# Mutating a nanobody against a bacterial four helix bundle

The target was a bacterial four helix bundle protein, or possibly one domain of it: MERQDLQARTKKFALHIIQLVNFIPNSLAGRVLAQQILRSGTSVGANYREACRARSAAEFISKTNIALQELEETRYWLELLQESTLLDHRQCHHLVDEVQQLIAIFVTVIKRKKQHSNLDPSV

The binder started as this nanobody: QVQLVESGGGSVQPGGSLRLSCVVSGYTVSDLSAGWFRQVPGKGLEWVSGISYNGRYTYYADSVKGRFTISQDNAKNTVYLQMNSLKPEDTAMYYCAALLYDEDSGELKVYWGKGTQVTVSS

Modelled complex:
């Protein structure tokens, strides 16, 4: 239940990134940043889906941390796009809010998994 | 409901000018970022120009810099593309688009106009 909801939410986030990049100007900086955010923004859900197939708690935590790193990277690209004026606030504000929320969720998911693996090592 | 309606297309000779209009309804143009895109049959969609909300920043593809000017008129709720020194390679269907967050659905959506044809030929 919680995993399927987060898989759907990270997919929606990725689809929104795909829509956003259409509006990044095709300058040198715009092309580079569009490629960067497209890679990082779509990798969040991909890594989380890999984590959901993990064979161990350690593997789950490792893959979920990778998804968290991709979220932090995506947040940085959004900040650069907005502060460089390649995108304006109205285009990206909701994605900035969502990436912050997803970061908090992934931190919590990792913390809970560490606690459960210490208390209940069964599968 | 947000709608974008383009007009101002037509046929001109090389070196001519056209002004495209995109009338926005259901949203305030000063609160959105709009762009112009174009498509030649059999090719992909090409970004042409963009304007930030409040009109402070404008952006252009290299192929149109110095010839095209994007602007907005908040009183008419309209985005414009002034196209000067037109070339045969500017022939395309031109679309106005905006990227908006729909608070009701929680979806980030692109809203497209129906398009307006620009033909540059001698």

Residues are numbered sequentially along each chain, not by an antibody scheme. The target site combined helical residues, including K12, H16, Q19, F23, R90, Q91 and H94, with loops around P25 and T85 to D88. The nanobody's CDR3 loop lay against the helices, CDR1 and CDR2 gathered around target D88 and R90, and framework residues F37 and W47 met target F23 and P25, respectively.

All structures and outcomes here came from computational prediction, with nothing measured at the bench. Each mutant was built on and compared with the running best, initially the starting nanobody.

## S33I and Y57H

With S33I and Y57H, predicted affinity fell. Binder S33 had hydrogen-bonded to target D88, and binder Y57 had rested against target T85. Isoleucine cannot make that bond, but the mutant's placement was too uncertain to establish a cause.

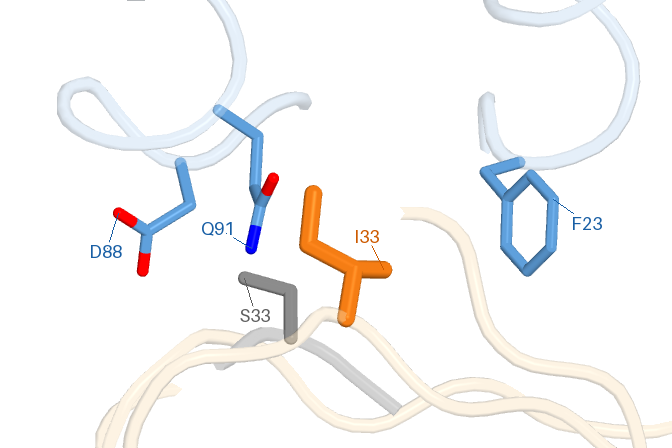
S33I near target F23, D88 and Q91, with the old side chain gray, the new one orange and target residues blue. Dashes in these pictures mark polar contacts in a single prediction; the text goes by what most predictions agree on, which may be fewer bonds.

## A97M and V110Y

A97M with V110Y sent predicted affinity sharply down. Both original CDR3 residues had touched target F23, with V110 also meeting target Q19. No reliable complex emerged, though larger side chains may have crowded the phenylalanine.

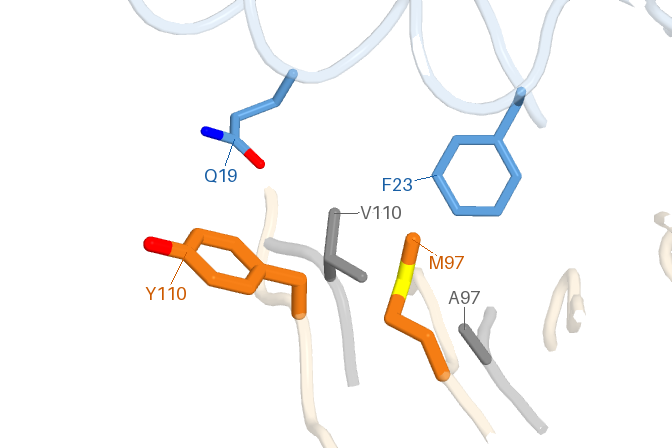
V110Y and A97M beside target Q19 and F23.

## Y59R and L99R

Predicted affinity fell steeply for Y59R and L99R. Binder Y59 had lain against target P25 and bonded to the target T85 backbone, while binder L99 had nestled among target Q19, L20 and F23. Burying a charge in that largely greasy patch could be costly, although the new contacts were unresolved.

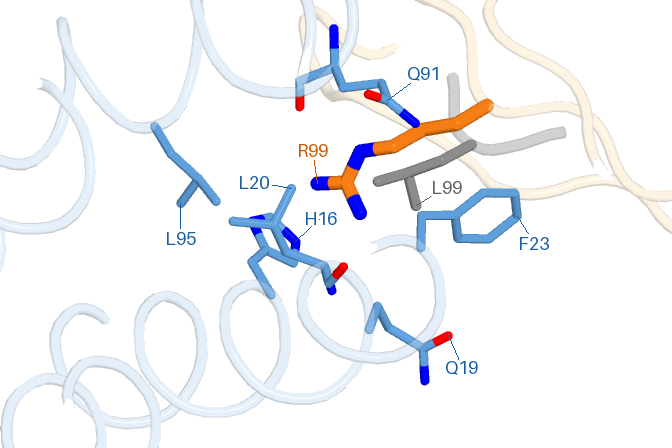
L99R overlaid on the earlier pose, near target Q19, L20 and F23.

## Y53E and E107F

Y53E and E107F lowered predicted affinity greatly. Binder Y53 had leaned on target D88 and R90, and binder E107 had formed a salt bridge with target K12 and a hydrogen bond with target H16. Phenylalanine can supply neither polar interaction, but without a dependable structure the cause stayed open.

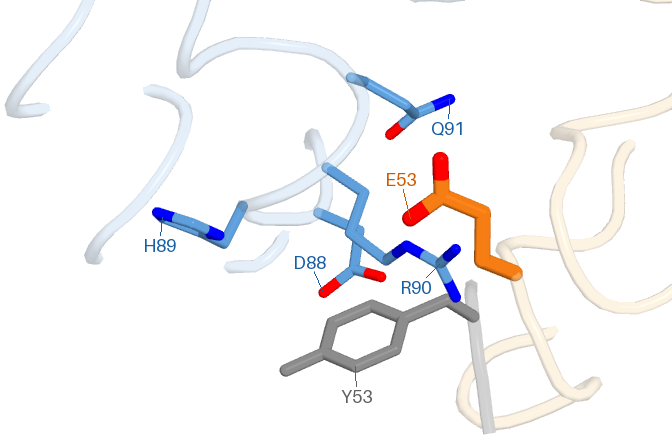
Y53E beside target D88, H89 and R90.

## Y57V and L99F

Y57V plus L99F brought a large fall in predicted affinity. The pair shortened the side chain beside target T85 and enlarged the one against target L20 and F23. A rigid ring might fit there less easily than leucine, though the mutant could not be placed with confidence.

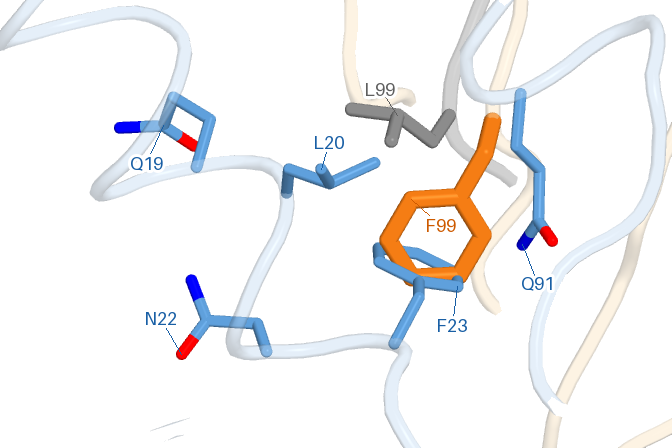
L99F overlaid on the earlier pose, near target Q19, L20 and F23.

## S33N and L108R

For S33N and L108R, predicted affinity dropped far below the running best. Binder L108 had sat against target H16 and L95, a setting that probably suits leucine better than charged arginine. Asparagine also added bulk near target D88, but the resulting geometry was uncertain.

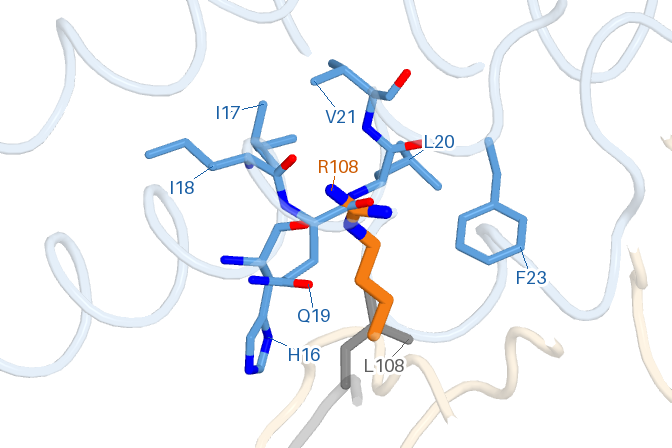
L108R overlaid on the earlier pose, near target H16, Q19 and L20.

## S33A and S52Y

With S33A and S52Y, predicted affinity rose sharply. In CDR2, S52 had touched only target D88. The tyrosine kept that contact, reached target F23 and P25, and hydrogen-bonded to the F23 backbone. Binder A33 gave up serine's hydrogen bond but still rested against target D88, while the backbones of binder S30 and D31 gained bonds to target R90 and Q91.

The tyrosine plausibly helped by bridging the target's loops, with alanine leaving it room, but neither mutation was tested alone. Both entered the running best.

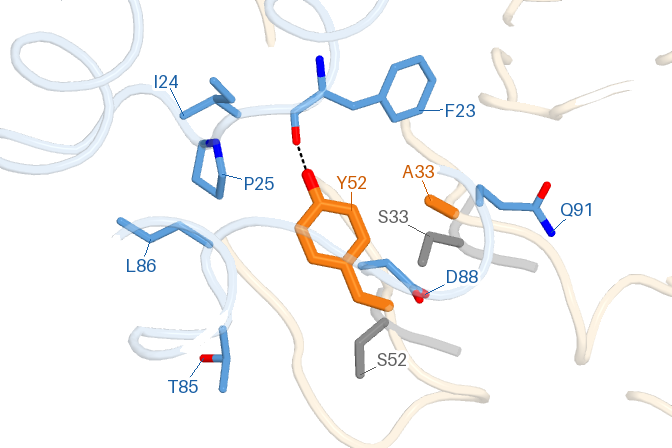
S52Y and S33A among target F23, P25, D88 and Q91.

## G106S and E107G

G106S and E107G cut predicted affinity heavily. The backbone bond from binder G106 to target K12 disappeared, although binder S105 gained one. Binder Y101 and L108 also lost backbone bonds to target Q91 and H16. Since E107 had only grazed the target in the running best, a shift in CDR3's shape may explain the fall.

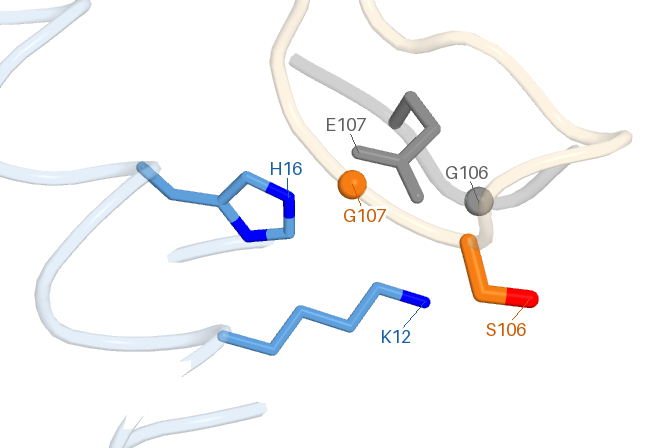
G106S and E107G beside target K12 and H16.

## Y27L and D31Y

The CDR1 pair Y27L and D31Y made predicted affinity plunge. Binder Y27 had hydrogen-bonded to target Q91, and binder D31 had formed a salt bridge with target R90. The replacements lacked the necessary hydroxyl and charge, a possible cause that the uncertain structure could not confirm.

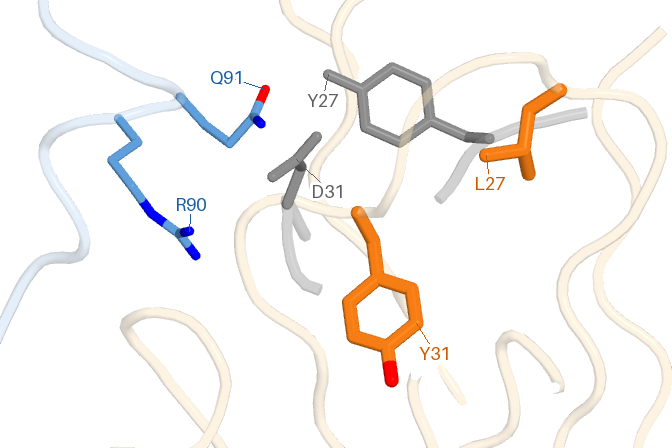
D31Y and Y27L overlaid on the earlier pose, near target R90 and Q91.

## A97F and V110Y

Predicted affinity fell a long way with A97F and V110Y. Binder A97 and V110 had both met target F23, with V110 also touching target Q19 and N22. No trustworthy arrangement emerged. Crowding again seemed plausible, but V110Y accompanied both substitutions at position 97 and could account for both falls.

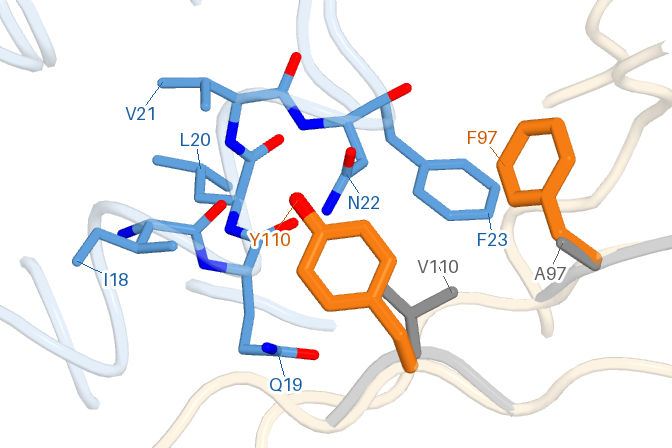
V110Y and A97F overlaid on the earlier pose, near target Q19, N22 and F23.

## L99F and Y101S

L99F with Y101S reduced predicted affinity substantially. Binder F99 still met target L20 and F23 and added Q91, but binder Y52 lost its packing against F23. Binder S101 bonded to the target R90 backbone, giving up the earlier contacts with target Q91 and H94. New salt bridges elsewhere apparently could not compensate.

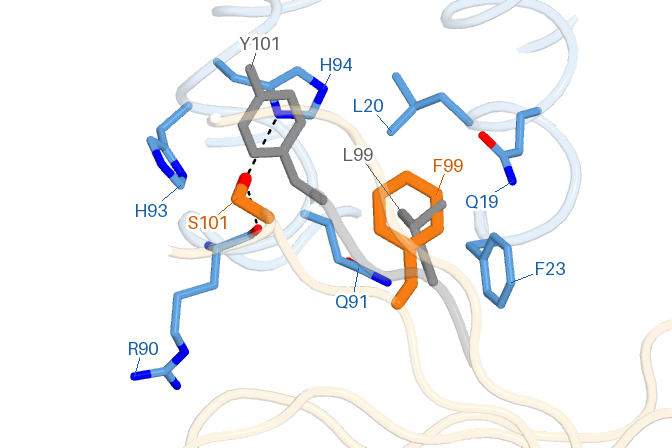
L99F and Y101S among target L20, F23, R90, Q91 and H94.

## Y59N and Y101S

Y59N and Y101S produced a steep fall in predicted affinity. Binder Y59 had covered target P25 and L86 while bonding to target T85, and binder Y101 had lain against target H94. The smaller polar replacements probably sacrificed that packing, though their positions were unclear.

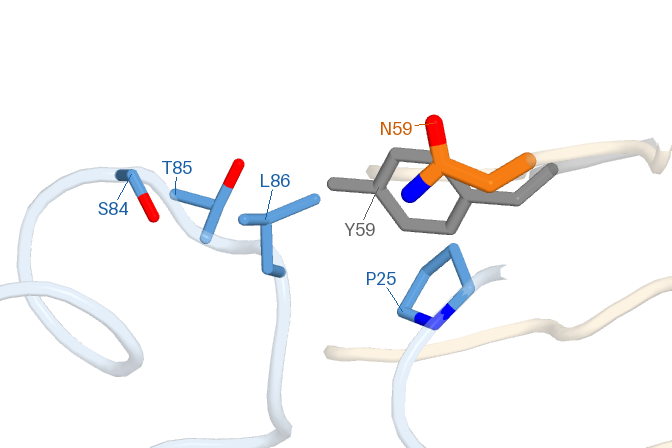
Y59N near target P25, T85 and L86.

## Y53D and E103K

Predicted affinity rose with Y53D and E103K, and both were carried forward. Binder D53 kept the backbone bond to target D88 and the bonds to target H89, but lost contact with target L87 and R90 and put a negative charge near D88's own. Binder K103 lost glutamate's bond to target H94 and found no steady partner. Although binder A33 gained contact with target F23, these changes do not readily explain the rise.

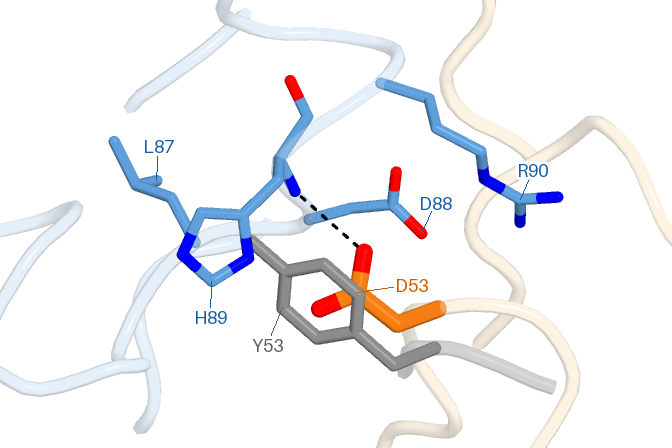
Y53D beside target L87, D88, H89 and R90.

## L32W and D53T

L32W and D53T pulled predicted affinity far down. Binder L32 had only brushed the target, whereas binder D53 had hydrogen-bonded to target H89. Tryptophan may have distorted CDR1, or threonine may have disrupted that bonding; the structure was too uncertain to tell.

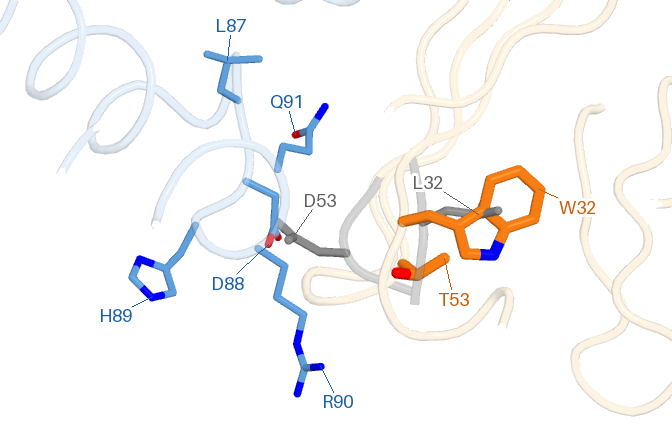
D53T and L32W near target D88, H89, R90 and Q91.

## A34S and Y57N

A34S and Y57N raised predicted affinity and joined the running best. Binder position 34 only skimmed target F23 before and after, while binder N57 retained little of tyrosine's contact with target T85. The contacts offer no clear reason for the gain.

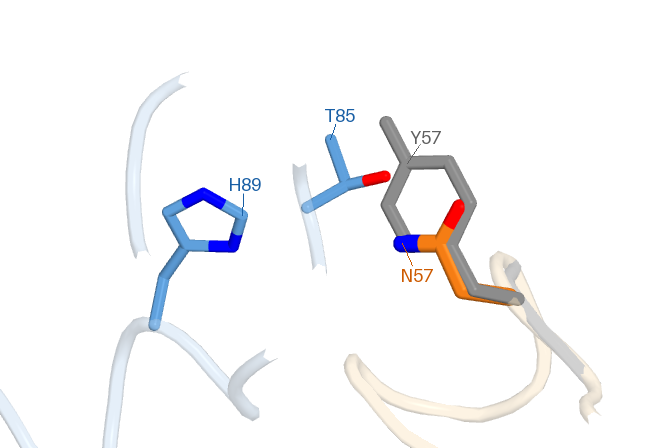
Y57N near target T85 and H89.

## D53R and N57L

With D53R and N57L, predicted affinity fell sharply. Arginine might seem a natural partner for target D88, yet it touched that residue without forming a salt bridge, and the bonds to target D88 and H89 vanished. Binder A33 and Y52 also lost contact with D88, while position 57 stayed peripheral. Local fit seemingly mattered more than opposite charge.

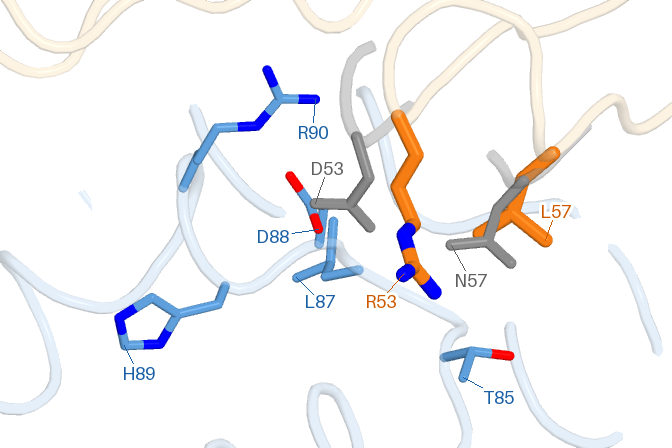
D53R and N57L near target T85, D88 and H89.

## L99F and Y101F

L99F and Y101F led to a large drop in predicted affinity. Binder L99 had met target Q19, F23 and Q91, and binder Y101 had rested on target H94. The new contacts could not be established. Every mutant containing L99F fared much worse, casting suspicion on it, although it never appeared alone.

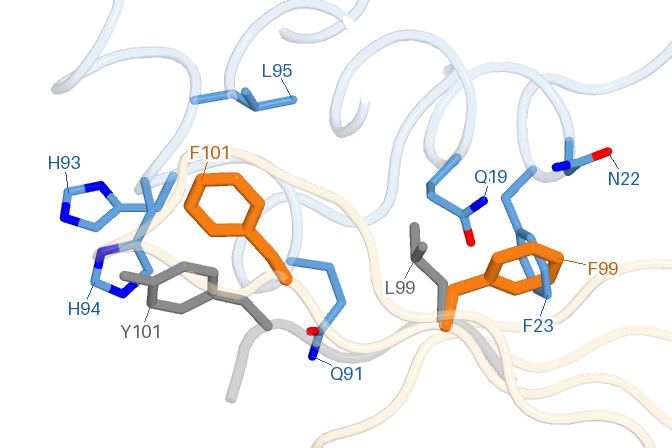
L99F and Y101F overlaid on the earlier pose, near target F23, Q91 and H94.

## K103A and L108F

Predicted affinity sank considerably with K103A and L108F. Binder position 103 had no steady target contact either way. Binder F108 still touched target H16 and L95 and added Q91, but lost its backbone bond to H16. Binder A33 and A97 lost contact with target F23, and binder V110 lost its bond to target Q19, suggesting that the ring displaced the surrounding interface.

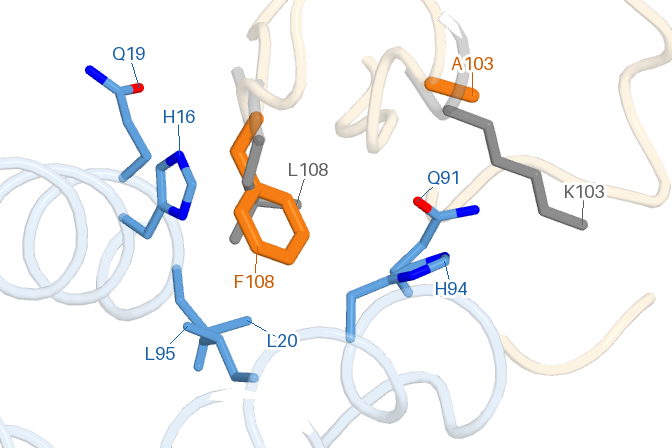
L108F and K103A near target H16, Q91, H94 and L95.

## The final design

The overall best carried S33A, A34S, S52Y, Y53D, Y57N and E103K, with a confidently modelled interface and predicted affinity far above the start.

Its sequence was: QVQLVESGGGSVQPGGSLRLSCVVSGYTVSDLASGWFRQVPGKGLEWVSGIYDNGRNTYYADSVKGRFTISQDNAKNTVYLQMNSLKPEDTAMYYCAALLYDKDSGELKVYWGKGTQVTVSS

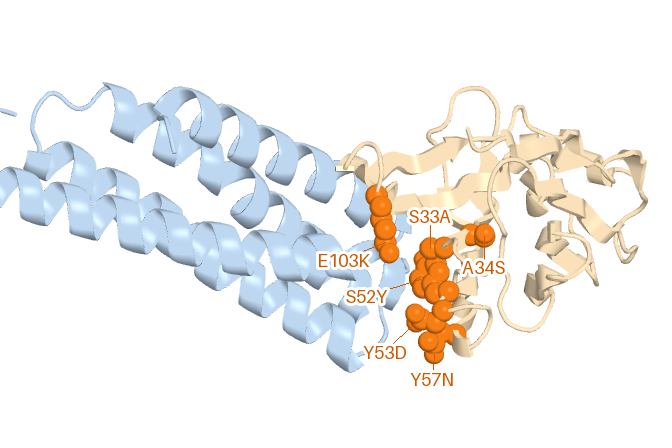
The final complex, with the target pale blue, the binder pale orange and side chains that differ from the start as orange spheres.

## What this target wants from a binder

The predictions favored a close fit around target F23, made by small alanines at binder positions 33 and 97, aliphatic L99 and V110, and aromatic F37 and Y52. Binder W47, Y52 and Y59 covered target P25, while binder Y101 met target H94 and binder L108 fitted against target H16 and L95.

Around that core, they favored polar links: binder D31 to target R90, binder D53 to target H89, binder Y59 to target T85, and binder E107 to target K12 and H16, supported by backbone bonds from CDR1 and CDR3.

They argued against extra bulk at binder positions 97, 99, 108 and 110, arginine at 53, 59, 99 or 108, shrinking Y59 or Y101, and disturbing G106 and E107. Because mutations came in pairs, these preferences remain inferences about individual positions.